Biochemist: A tyrosine stands out at this site, on a helix near the target's N-terminus, with a lysine and a histidine about a turn along. The target is a MarR family transcriptional regulator from Actinomycetes, possibly just one domain of it.

The target sequence is MAELLTSRLGYLLKHAQLNFSQSGARALEPLNITGRQLAVLIVLDAAEPLSQLDAAKELGVDRTTMVALVDELEEKGLVERRRSPDDRRKNIVELTAHGKNTLAEGERRHQETEKAFLAGLTPIEAELFVRILKQLAADAEAPDDQPDEES

The starting minibinder, 92 residues long, is HEDEDLSEEERREITRILRRESKKYLRMARRKYEREKREAGGGSSKVGKMGIALFDLEQMYENIEFFLDYGELKEAREEFNSFIEKAKKLLQ

How do they meet?

Structural biologist: Every structure and binding outcome here is computed, and none is measured. The binder's second helix spans the site. At one end, its F66, F67 and Y70, with E72 in the following loop, gather around target Y11, K14, H15 and L18. Further back, binder D56 pairs with target R36, and binder I52 rests against target A68 and L69.

Biochemist: The first round makes two swaps in the binder, E2D and G43D. What happens?

Structural biologist: Predicted affinity is higher, and this becomes the parent sequence, the one we build on. Position 2 stays clear of the target either way. Loop residue G43 only grazes target T64, whereas D43 forms a salt bridge with target R63. Binder Y33 also gains hydrogen bonds to target D62 and T65. The new charge pair is the likelier cause, though neither swap is tried alone.

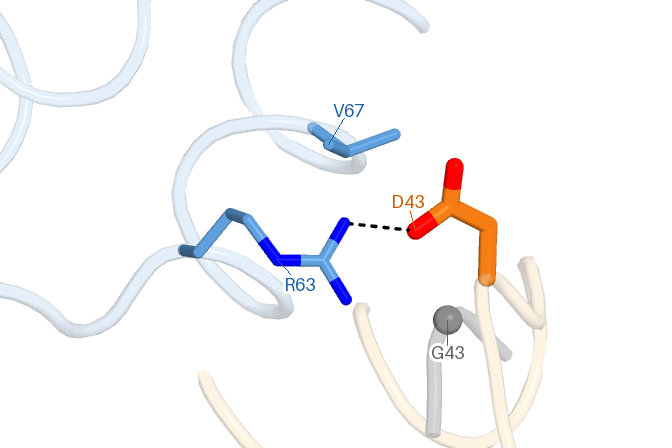
G43D beside target R63 and V67, with the old side chain gray, the new one orange and target residues blue. Throughout, dashed lines are the polar contacts of just the one model drawn; a bond that most other predictions lack is treated as absent in the text.

Biochemist: What about G48Y with F67I, both in the second helix?

Structural biologist: That ranks far worse, so the parent stays. The model cannot place the variant reliably, leaving only the old contacts to reason from. G48 lies close to target T64, T65 and A68, where a tyrosine may not fit, and F67 lays its ring against target L18. Either change could be responsible.

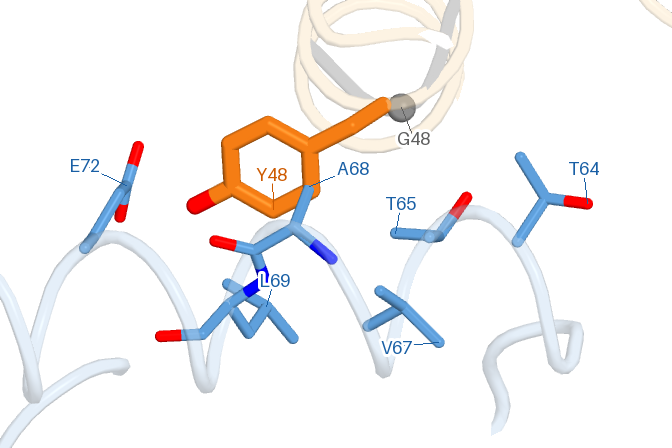
G48Y superimposed on the parent's pose, with target T64, T65, A68 and L69.

Biochemist: And E4D, in the binder's N-terminal loop?

Structural biologist: Predicted affinity is essentially unchanged, and the swap is not kept. Neither acid makes lasting contact with the target, so a shorter side chain with the same charge has little to alter.

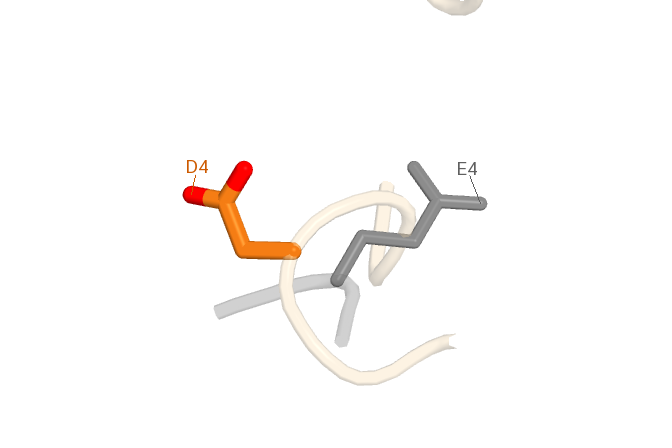
E4D, with no target residue near enough to draw.

Biochemist: The next round combines E36A in the first helix with V47A, A53V and F55L in the second.

Structural biologist: The modelled interface improves, and all four enter the parent sequence. Positions 36 and 53 are off the interface, and A47 gives up most of valine's contact with target T64, which binder K37 now leans against. L55 keeps phenylalanine's contacts with target R36 and V61 and adds T65. Leucine may fit that surface more snugly than a flat ring, but the gain belongs to the group.

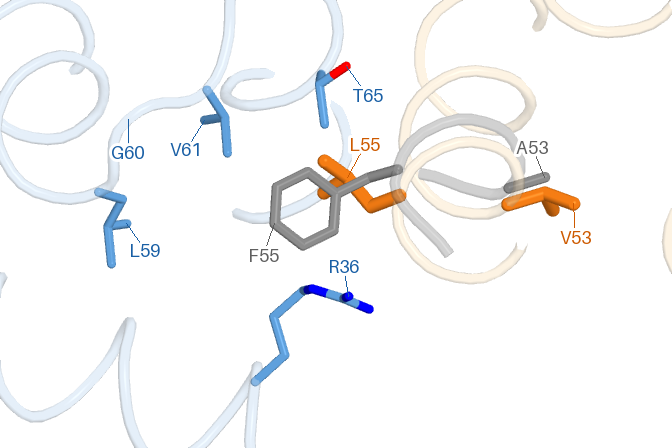
F55L and A53V, with target R36, V61 and T65.

Biochemist: How do F66E and Y70K fare, near the end of the second helix?

Structural biologist: The design is far less likely to bind, by the model, and both are discarded. No trustworthy pose emerges. In the parent, F66 nestles among target Y11, K14 and H15, and Y70 also meets Y11. Replacing both rings with charges probably removes a surface that buries well against the target's tyrosine.

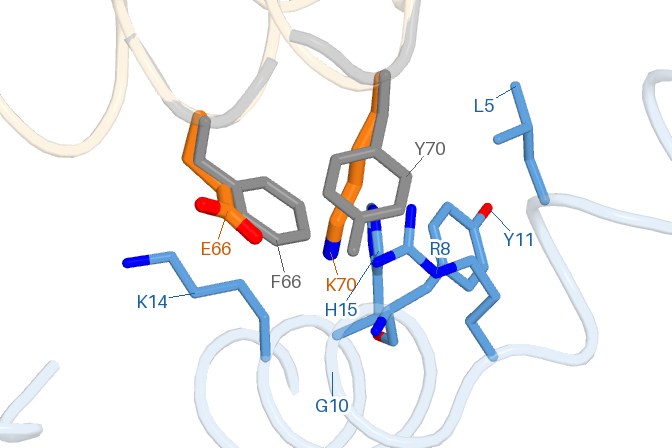
F66E and Y70K overlaid on the parent's pose, with target L5, Y11, K14 and H15.

Biochemist: Suppose the binder takes K49E, E62Q, F66G and E72R.

Structural biologist: It is predicted to bind far worse, and the parent stands. Position 49 skims target A68 as before, and Q62 just reaches target K14. Glycine at 66 loses the ring's packing against target Y11, K14 and H15, and tends to weaken helices too. R72 still hydrogen-bonds to target H15 but lets go of Y11, while binder N63 loses its bond to target K14. I suspect the missing ring most, though the swaps cannot be separated.

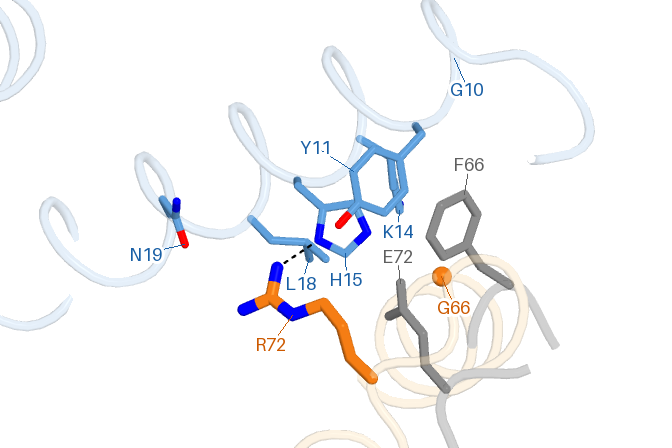
E72R and F66G, with target Y11, K14, H15 and L18.

Biochemist: What comes of S44L, S45R, I52K and E72Y?

Structural biologist: Predicted affinity is much lower, so none is kept. L44 gains packing against target T64 and V67, and R45 brushes target D71. K52 forms a salt bridge with the target's E72 but loses isoleucine's contact with A68. At the other end, binder Y72 touches target Y11 without glutamate's hydrogen bonds to Y11 and H15, and binder F67 leaves target L18. The new contacts apparently fail to repay those losses.

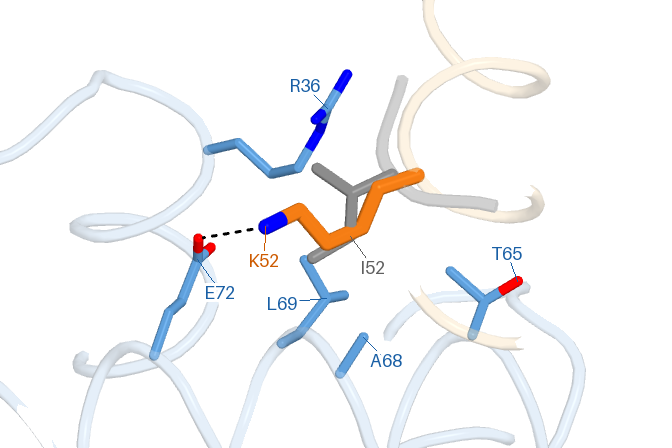
I52K, with target R36, A68, L69 and E72.

Biochemist: Then take L55V, Q59V, F66Q and E72M together.

Structural biologist: The variant ranks far worse and is set aside, with no dependable pose to inspect. Q59 only brushes target K14 in the parent, but the other swaps disturb L55 against target R36, V61 and T65, and both F66 and binder E72 around target Y11 and H15. Valine also favors helices less than leucine or glutamine. Any of these could contribute.

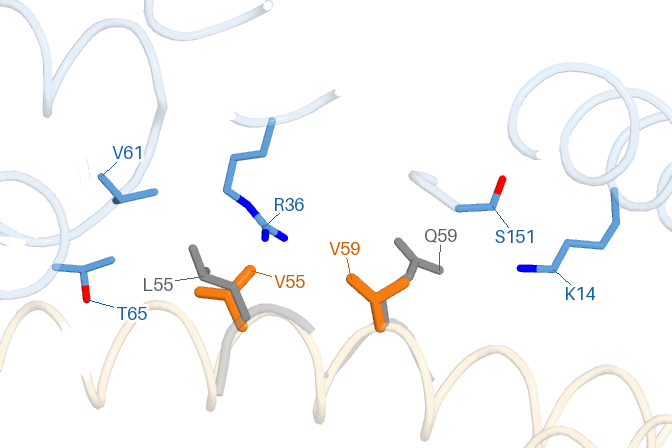
L55V and Q59V placed on the parent's pose, with target K14, R36, V61 and T65.

Biochemist: What does L55E do by itself?

Structural biologist: Predicted affinity is lower, and leucine stays. A glutamate near target R36 might suggest a salt bridge, but none appears. E55 only skims target R36, V61 and T65, where leucine fits closely. Binder Y70 picks up target L5, yet that does not compensate. Position 55 seems to need nonpolar bulk.

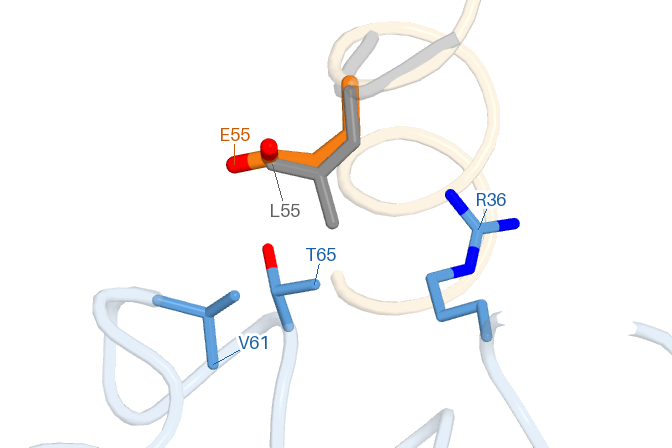
L55E, with target R36, V61 and T65.

Biochemist: And G51V, within the second helix?

Structural biologist: The modelled interface deteriorates sharply, so glycine remains. G51 sits just off target T65, and valine makes only glancing contact with T65 and A68. Meanwhile binder Y33 loses its hydrogen bonds to target D62 and T65, along with its packing against D62. I infer that glycine leaves room for this close approach and a branched side chain disrupts it.

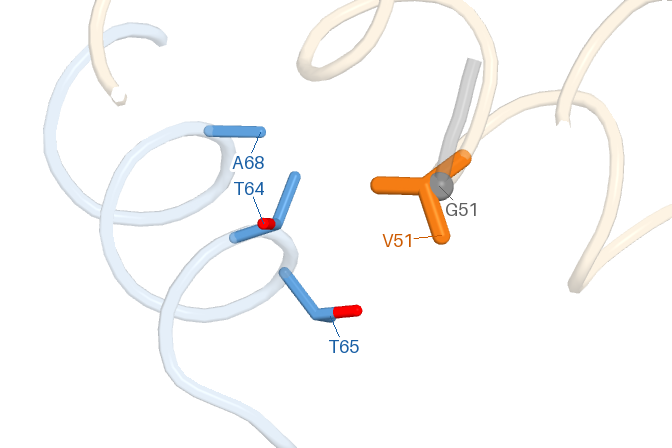
G51V, with target T64, T65 and A68.

Biochemist: How about G42E, in the loop between the first two helices?

Structural biologist: It is predicted to bind better and becomes the parent sequence. G42 has no persistent contact, while E42 makes a backbone hydrogen bond with target T64. The salt bridge from binder D43 to target R63 and the hydrogen bond from binder S45 to target D71, both of which had lapsed, return. Binder E72 does lose its bond to target Y11. Glutamate may steady the loop, being less flexible than glycine, and its charge suits the nearby arginine.

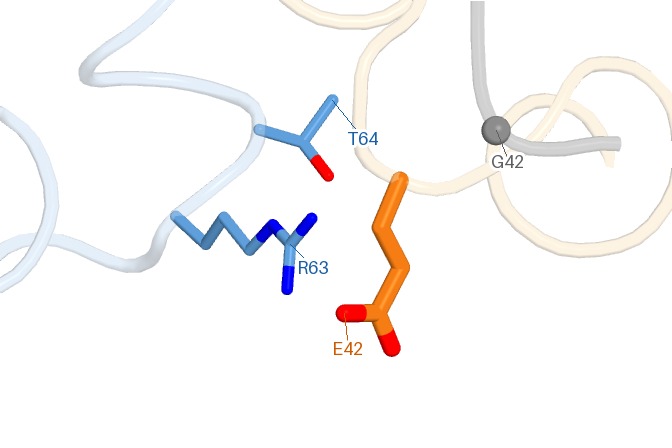
G42E, with target R63 and T64.

Biochemist: What is the effect of I52Q alone?

Structural biologist: It ranks worse, and isoleucine is retained. I52 lies across target A68, L69 and E72. Glutamine keeps L69 and hydrogen-bonds to the target's E72, but loses A68, and binder L55 slips off target T65. Nonpolar coverage seems worth more here than an added polar bond.

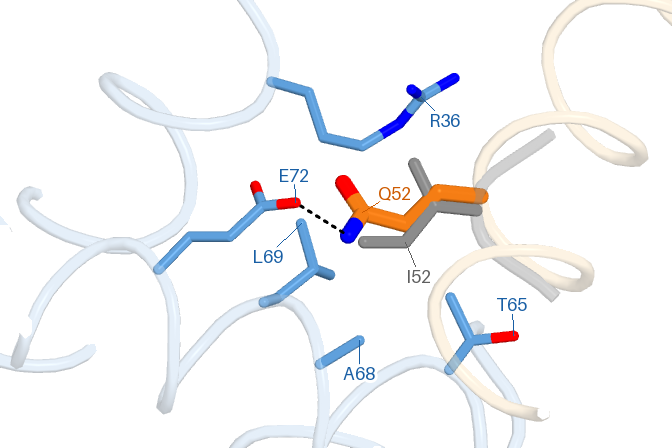
I52Q, with target T65, A68, L69 and E72.

Biochemist: Another round brings E42R, D43E, I52F and E72M.

Structural biologist: By the model, binding is much less likely, and the parent is unchanged. R42 loses the backbone bond to target T64 and puts a positive charge near target R63, while E43 fails to keep the salt bridge. F52 reaches target R36 but leaves A68, just as lysine and glutamine do. Binder M72 lies against target Y11 and H15 without the hydrogen bond to H15, and binder F66 loses that histidine too. The damage is too widespread to assign to one swap.

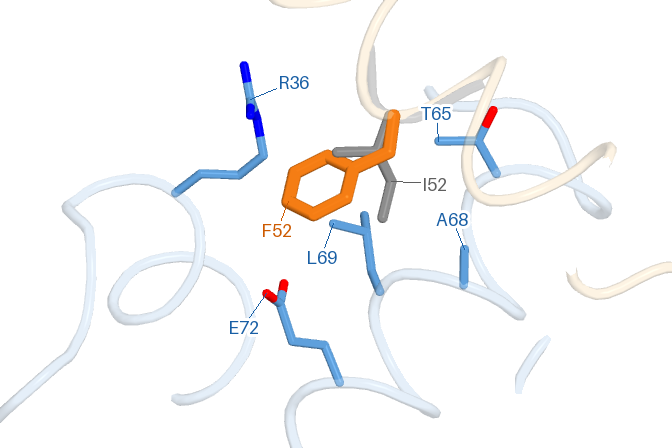
I52F, with target R36, A68, L69 and E72.

Biochemist: Where does E42L with L55V land?

Structural biologist: Predicted affinity falls, and neither is carried forward. L42 makes no lasting contact, and the links from binder D43 to target R63 and binder S45 to target D71 vanish. So merely replacing glycine at 42 may not be enough. The shorter V55 keeps target R36 but misses T65. Binder E72 regains its bond to target Y11, apparently too little to offset this.

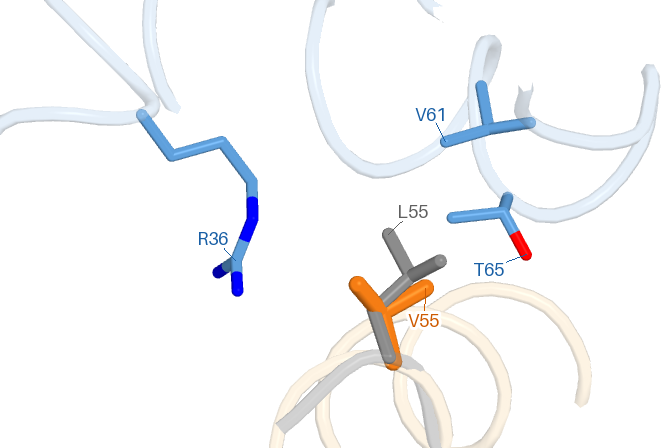
L55V, with target R36, V61 and T65.

Biochemist: And K37F, in the first helix?

Structural biologist: The design is predicted to bind far worse, so lysine stays. K37 both rests against target T64 and forms a salt bridge with target D62, and phenylalanine can only do the former. Binder Y33 and E42 also lose target T64, and binder D43 loses target R63, although binder E72 recovers its bond to target Y11. The lysine's charge probably helps hold this whole corner in place.

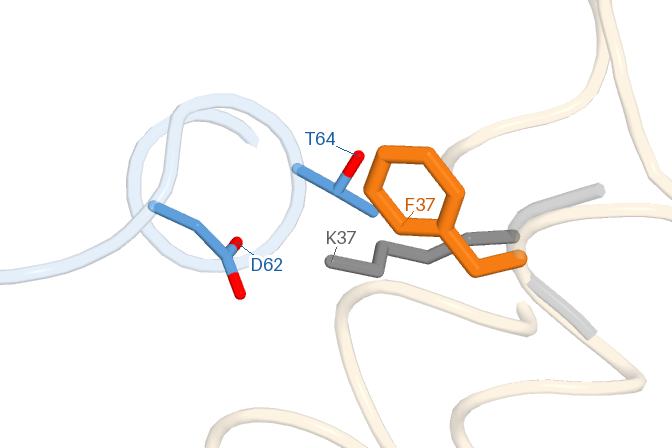
K37F, with target D62 and T64.

Biochemist: Which design comes out best overall?

Structural biologist: The parent sequence carrying E2D, E36A, G42E, G43D, V47A, A53V and F55L. It ranks far better than the start, and its modelled interface is confident.

Its sequence is HDDEDLSEEERREITRILRRESKKYLRMARRKYERAKREAGEDSSKAGKMGIVLLDLEQMYENIEFFLDYGELKEAREEFNSFIEKAKKLLQ

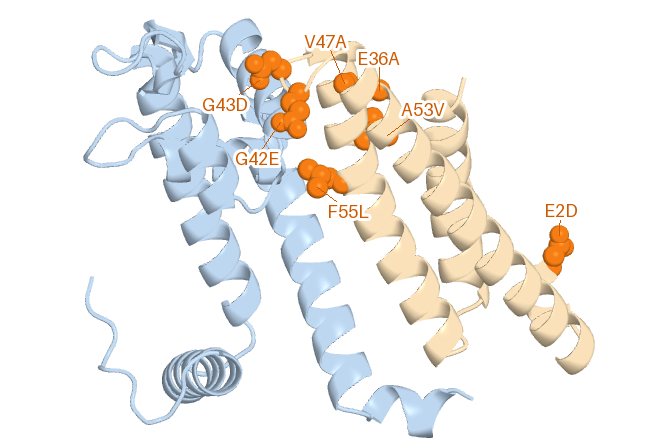
The final complex, with the target pale blue, the binder pale orange and side chains that differ from the start as orange spheres.

Biochemist: So what does this target want from a binder?

Structural biologist: The predictions favor a helix with nonpolar side chains along its contact face and matched polar groups around them. Binder F66, F67 and Y70 cover the patch around target Y11, with binder N63 bonding to target K14 and binder E72 to target H15. Every variant lacking F66 ranks far worse, though always with other swaps present. Mid-helix, the model prefers isoleucine at 52 against target A68 and L69, and leucine at 55 against target R36 and T65, beside the salt bridge from binder D56 to R36.

Around target D62 to T65, it favors Y33 for hydrogen bonds, a positive K37 for D62, and an acidic loop, E42 and D43, near R63. Avoid bulk at G51 and possibly G48, a positive charge facing target R63, and trading the close nonpolar fit at 52 or 55 for a polar side chain.